Changing a minibinder against an ArsR family transcriptional regulator

The surface our binder covers is almost entirely helical. It takes in a short stretch near the start of the target, an ArsR family transcriptional regulator, and a long stretch near its end, where leucines and aromatic rings alternate with charged side chains. The binder has 90 residues in three helices.

Target sequence: MRRSASAAPLFAALGDEVRLRLVARLCREGPLSITHLTAGSHVSRQAVTKHLRVMEQAGLMRSTRRGRESHWQLDPHRLDHARRYLDQISSQWDDALARLRRFVED

Starting binder: SSEEEKKREIRELLKRLLDAKKKIDSRTDTSLEKVEKEGDEEALEELLFILDFYEEMAEFREKILSADDPDELLKYAQEAVDFIDKVMDS

A model of the two together, with the target as the first chain:
Amino acid sequence: MRRSASAAPLFAALGDEVRLRLVARLCREGPLSITHLTAGSHVSRQAVTKHLRVMEQAGLMRSTRRGRESHWQLDPHRLDHARRYLDQISSQWDDALARLRRFVED
Amino acid sequence: SSEEEKKREIRELLKRLLDAKKKIDSRTDTSLEKVEKEGDEEALEELLFILDFYEEMAEFREKILSADDPDELLKYAQEAVDFIDKVMDS
Repeated sequence: MRRSASAAPLFAALGDEVRLRLVARLCREGPLSITHLTAGSHVSRQAVTKHLRVMEQAGLMRSTRRGRESHWQLDPHRLDHARRYLDQISSQWDDALARLRRFVED
Repeated sequence: SSEEEKKREIRELLKRLLDAKKKIDSRTDTSLEKVEKEGDEEALEELLFILDFYEEMAEFREKILSADDPDELLKYAQEAVDFIDKVMDS
């Protein structure tokens, strides 16, 4: 059986502590501008912008222009992909568990 | 017989693996819900832990699937449970 394993873009983009915090904040308060996202953070505006671009390229974030500033928010369907990925990985264990079950029942 | 004792040991390990899978599946569902509804940062960290857990467990899964005899099967099932006990004991 071929393992259908592609890391969900969500988890690949969340492998960084700063990006994880940006995601959490945007879930609660988005859409937000870079100015608002930088306020109260431990990193520079340039770092926030870089992280947002990484997440945008991974399909986790999208931006909408409002006047002179872009506002950022989570793509509304990103968690659907994460849910499917985790369900797939969990179900892959069913065949190993069945292997053990067959041994003890035979 | 020795094979019947190995079956008993593997049966106990299977029960523990099933219990762990149920716990992880429940934690996954709960964490996804919290992220969707609340933007919960701890729930995001939990999802990253769950991903790391599955990546580490993948080797044990492959070993169990590839085991050719009862001694290997018992060994690999025990290694998987030992890892689970180490990381989920909290």

All structures and effects here come from computation, and none from experiment. Each design is made from the best so far, the working design, and compared with it. Changes are always in the binder.

1. We begin with Y54->Q and M57->A. The tyrosine rests against target L86, I89 and S90, the methionine against target W93. Carrying both, the binder is predicted to be about unchanged in binding. The glutamine keeps I89 and hydrogen-bonds to W93, perhaps offsetting the contact that alanine largely gives up. We keep the starting design.

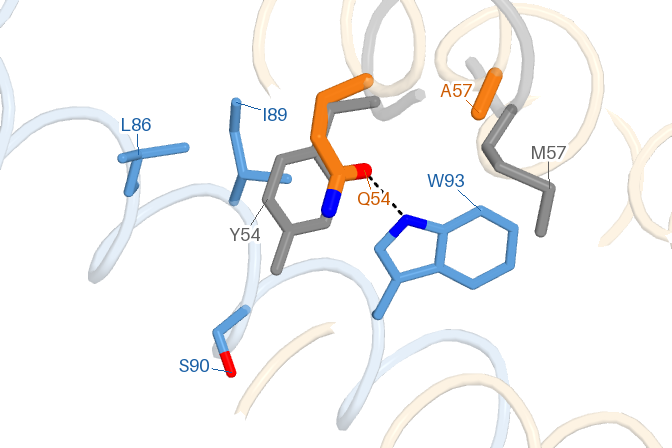
Y54->Q and M57->A beside target L86, I89, S90 and W93, with old side chains gray, new ones orange and target residues blue. Dashes in these pictures mark polar contacts in a single prediction; the description keeps to bonds found in a majority of the models.

2. Next come L18->K and L32->F. Binder L18 only grazes target L97 and R101, while L32 leans on target R83. The predicted change in binding is an increase, and this becomes the working design. The phenylalanine spreads across target A82, R83 and L86, whereas the lysine sits near the like-charged R101. The ring seems the likelier source of the gain, but neither change is tested alone.

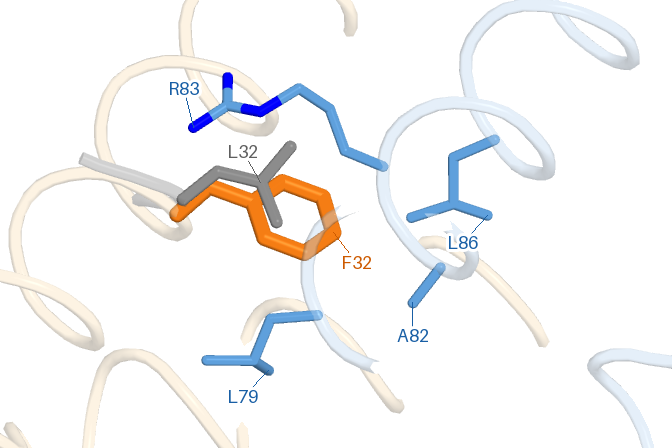
L32->F with target L79, A82, R83 and L86.

3. In E41->W and A67->E, the old glutamate lies against target R21 and A24, and the alanine's backbone hydrogen-bonds to target R99. This variant is predicted to bind less strongly, and we drop it. The backbone bond survives, but the tryptophan moves to target L20, and binder R61 loses its salt bridge to target D95. The bulky ring may unsettle the fit, though either change could be responsible.

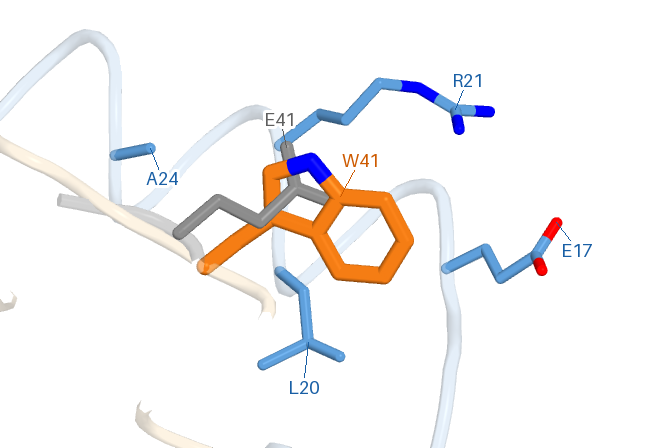
E41->W with target E17, L20, R21 and A24.

4. Now take G39->F and I64->D. The loop glycine makes a backbone hydrogen bond to target R28, and the isoleucine nestles among target W93, A96, R99 and L100. With these in place, the modelled binder holds the target worse, so neither stays. The phenylalanine reaches target L20 and V23 but gives up the bond, and the aspartate finds no lasting partner. A charge facing a greasy patch could cost binding, as could losing a flexible glycine.

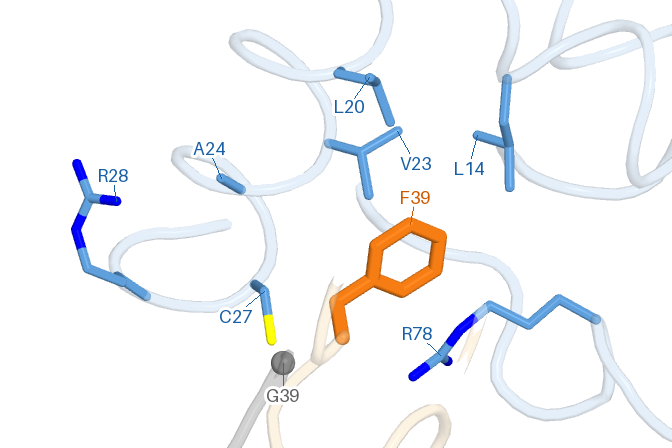
G39->F with target L20, V23, R28 and their neighbors.

5. Consider I10->W and E38->D, where the isoleucine touches target L100, F103 and V104 and the glutamate just brushes target R28. In the model, this pair leaves binding much as it was. Both new residues keep the old partners, while binder K7 and R11 lose some hold on the target's tail, so extra bulk seems to buy nothing. The working design stands.

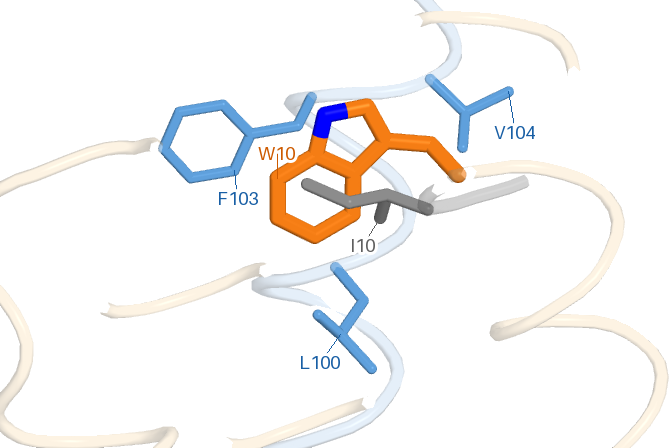
I10->W with target L100, F103 and V104.

6. L44->V shortens a leucine lying against target L20, V23 and A24. Carrying it, the binder is predicted to be impaired in binding, and we discard it. Valine touches L20 and R21 but no longer V23 or A24, and binder L48 slips off target L14. This nonpolar patch apparently needs leucine's reach.

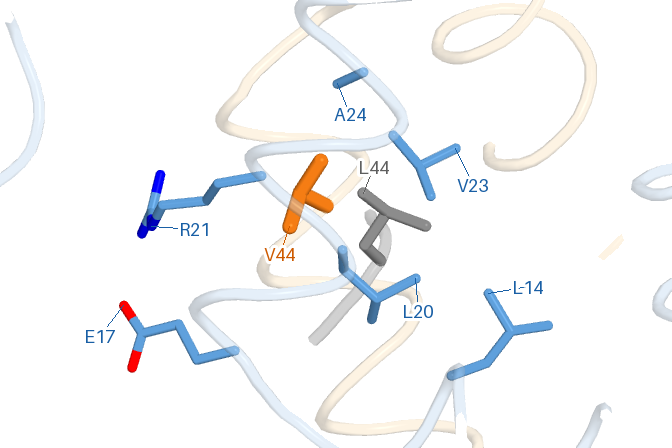
L44->V with target L20, R21, V23, A24 and their neighbors.

7. We turn to R11->K and L48->F. The arginine touches target V104 and hydrogen-bonds to its backbone, and the leucine meets target F11, L14 and L20. The computed effect is a decrease in binding, so we leave both behind. Lysine keeps the touch without the bond, and phenylalanine loses L20. Either loss might explain the decline.

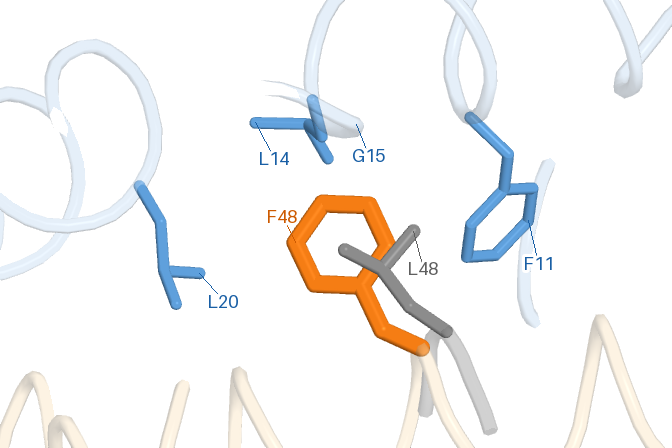
L48->F with target F11, L14, G15 and L20.

8. L73->V trims a third-helix residue touching target R99, L100 and F103. The variant is expected to bind about as strongly, and is not carried forward. Valine lets go of R99 but still reaches L100 and F103, which may be enough.

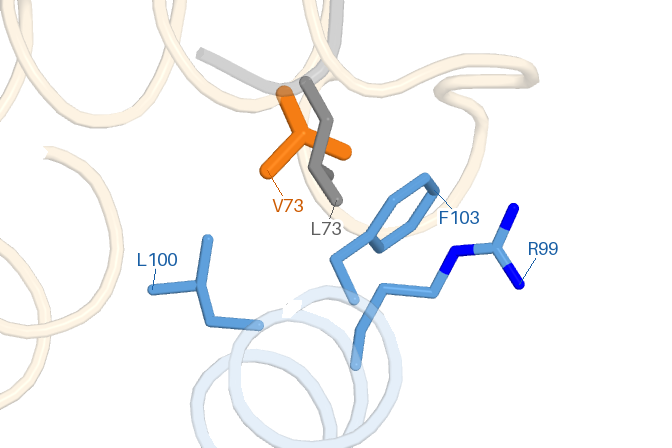
L73->V with target R99, L100 and F103.

9. E36->I replaces a glutamate that pairs with target R83 but lies near target D80, and L48->V shortens the leucine against target F11, L14 and L20. With both in place, the binder is predicted to bind much the same. Isoleucine makes no lasting contact, and valine keeps only L14. Removing an attraction and a repulsion together may roughly cancel. We adopt neither.

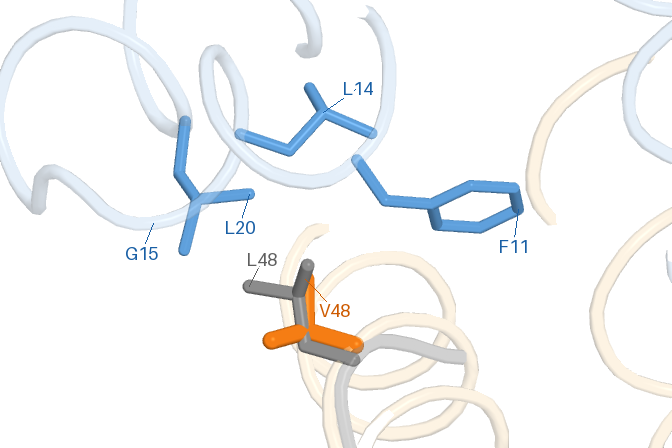
L48->V with target F11, L14, G15 and L20.

10. Consider I10->Y, at the contact with target L100, F103 and V104, together with I64->L, at the contact with target W93, A96, R99 and L100. These tend to leave computed binding alone, and the working design stays. Tyrosine keeps only L100, while leucine holds W93 and A96 and makes a backbone bond to R99. Staying nonpolar at 64 plausibly preserves what matters there.

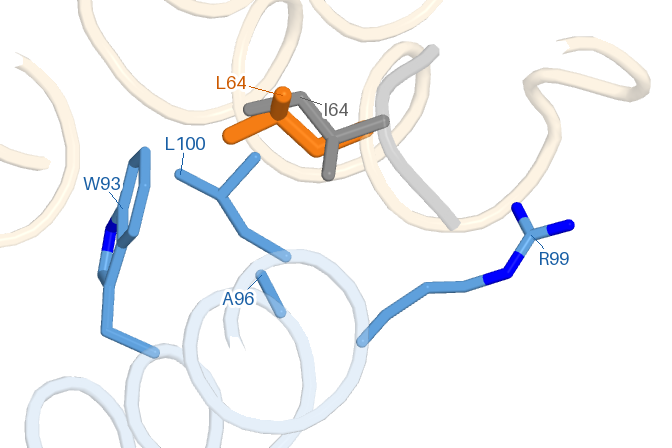
I64->L with target W93, A96, R99 and L100.

11. In L17->I and D25->S, the leucine touches target L97 and the aspartate hydrogen-bonds to target S90. Carrying these, the binder is essentially unchanged in predicted binding, so we pass over them. Isoleucine adds target W93. Serine loses the bond, but binder Y54 now supplies one to S90, perhaps compensating.

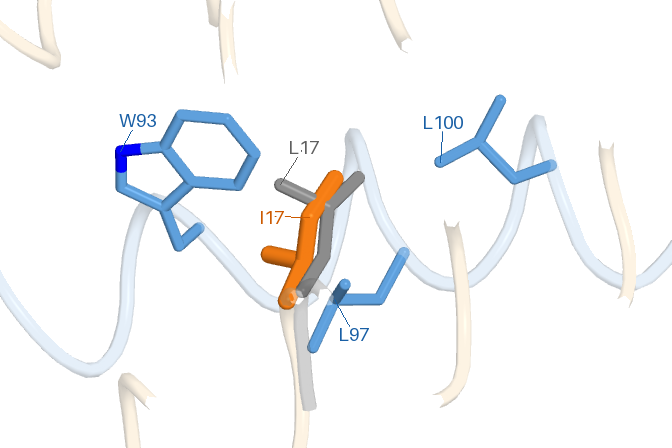
L17->I with target W93, L97 and L100.

12. L51->N puts a polar amide where a leucine touches target F11 and L86. The predicted effect is an increase in binding, and this becomes the working design. Asparagine keeps F11, releases L86 and shows no new hydrogen bond to the target. The contacts don't explain the gain, though a slightly smaller side chain may let the helix settle better.

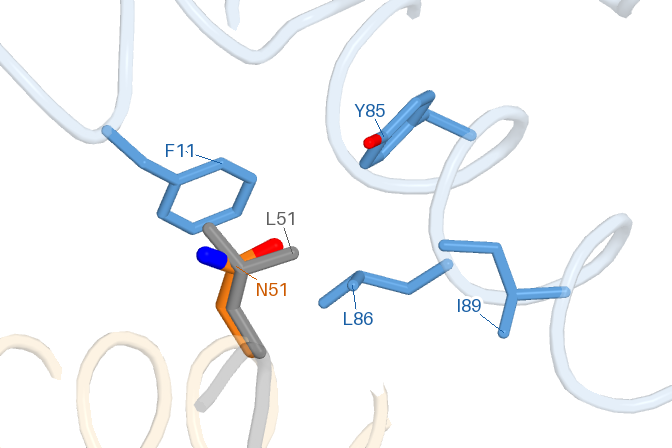
L51->N with target F11, Y85, L86 and I89.

13. E33->D shortens a glutamate that scarcely reaches target R83. This variant is predicted to bind about as strongly, and we set it aside. The aspartate forms a salt bridge with R83, but binder E36 already pairs with that arginine, so another partner may add little.

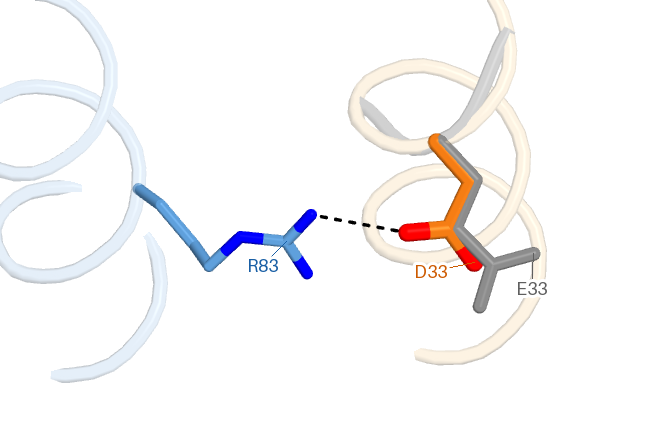
E33->D with target R83.

14. N51->I replaces the asparagine resting against target F11. With it in place, the binder is expected to bind far worse, so the asparagine stays. Isoleucine touches target F11, Y85 and L86, while binder Y54 loses L86. Since asparagine also outranks leucine, this spot seems to dislike nonpolar bulk, and a side chain branched near the backbone may crowd it further.

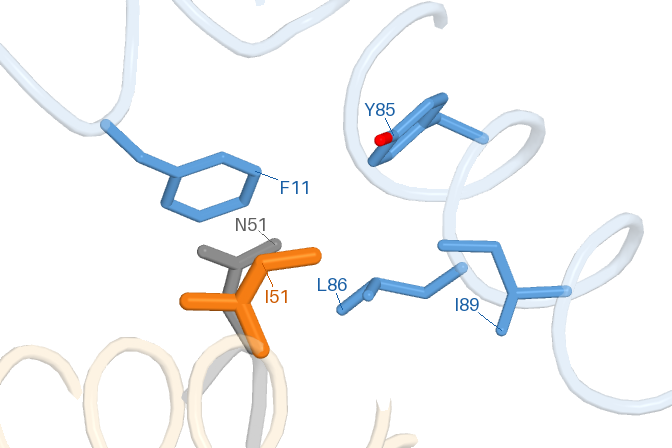
N51->I with target F11, Y85, L86 and I89.

15. Consider Y54->H and L65->M, where the tyrosine covers target L86, I89 and S90 and the leucine meets target D95 and A96. Modelled binding hardly moves, and we take neither. Histidine gives up L86, methionine adds target R99, and binder R61 loses its salt bridge to D95. The gains and losses may balance.

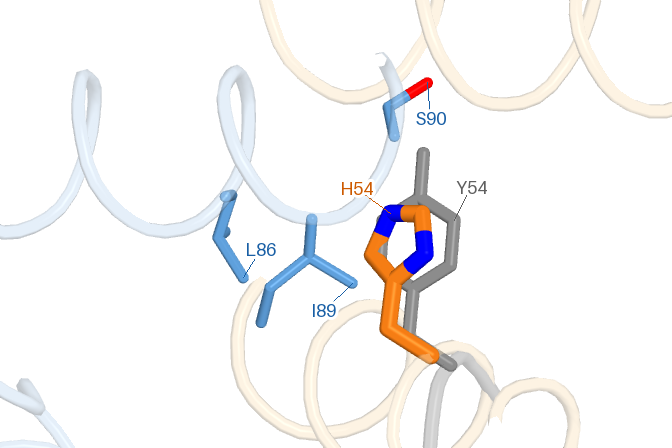
Y54->H with target L86, I89 and S90.

16. With E41->L and L73->A, we replace a glutamate against target L20 and R21 and a leucine against target R99, L100 and F103. The binder's predicted binding is about unchanged, so the working design remains. The new leucine adds target A24, and alanine keeps only F103. As valine is also tolerated, position 73 appears undemanding about size.

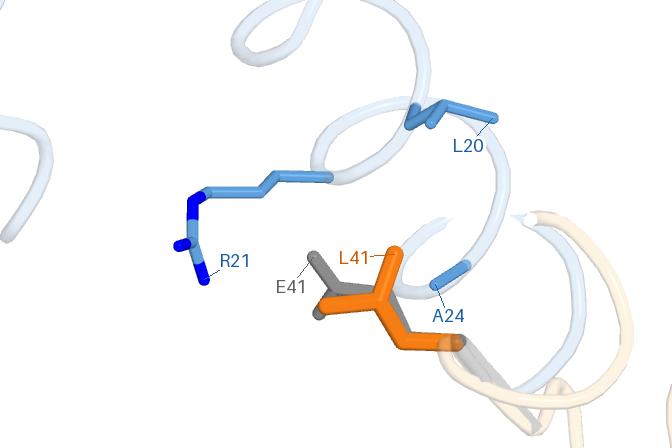
E41->L with target L20, R21 and A24.

17. D19->N removes a charge from a residue with no regular partner on the target. The computed change in binding is essentially none, and we keep the aspartate. Asparagine finds no partner either, which probably explains the indifference.

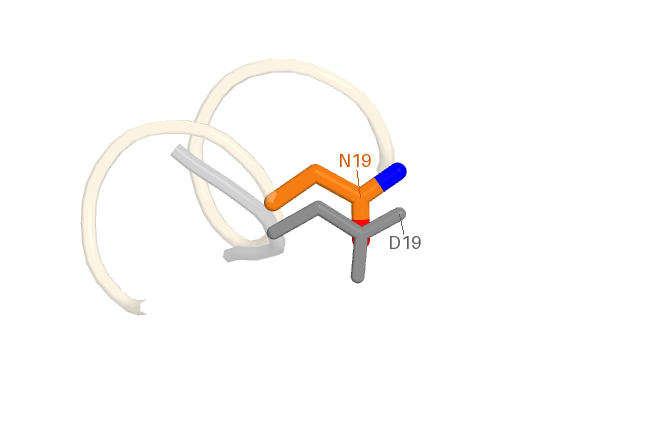
D19->N, with no target residue close enough to be drawn.

The best design overall is design 12, carrying L18->K, L32->F and L51->N. It is predicted to bind far better than the start, with a confidently modelled interface.

Final binder: SSEEEKKREIRELLKRLKDAKKKIDSRTDTSFEKVEKEGDEEALEELLFINDFYEEMAEFREKILSADDPDELLKYAQEAVDFIDKVMDS

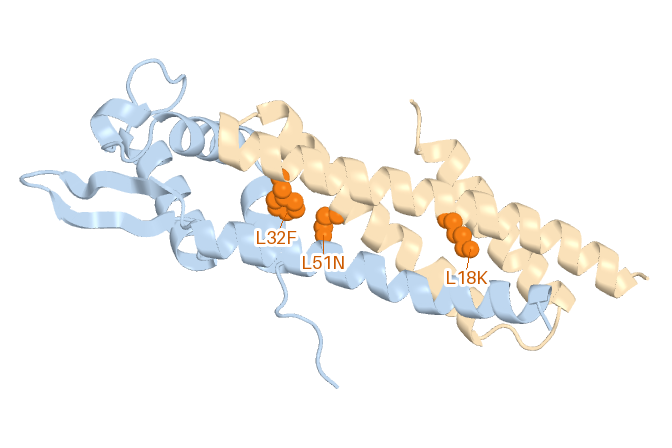
The final complex, with the target pale blue, the binder pale orange and side chains that differ from the start as orange spheres.

So what does this target want? The predictions favor nonpolar cover along its late helical stretch: binder I10, L14, L17 and I64 over target W93, L97, L100 and F103, and F32, which arrived together with K18, over target A82, R83 and L86. On the early stretch they favor leucine at binder 44, against target L20, V23 and A24, and asparagine at 51, beside target F11. Polar links complete the modelled interface, from binder K21 to target D94, R61 to D95, and R11 to the backbone of V104. Binder positions 10, 54 and 73 accept some variety.

The predictions argue against valine at 44 and, most strongly, isoleucine at 51. More tentatively, since these come in pairs, they disfavor W41 with E67, F39 with D64, and K11 with F48. Extra contact alone is no guarantee of better predicted binding.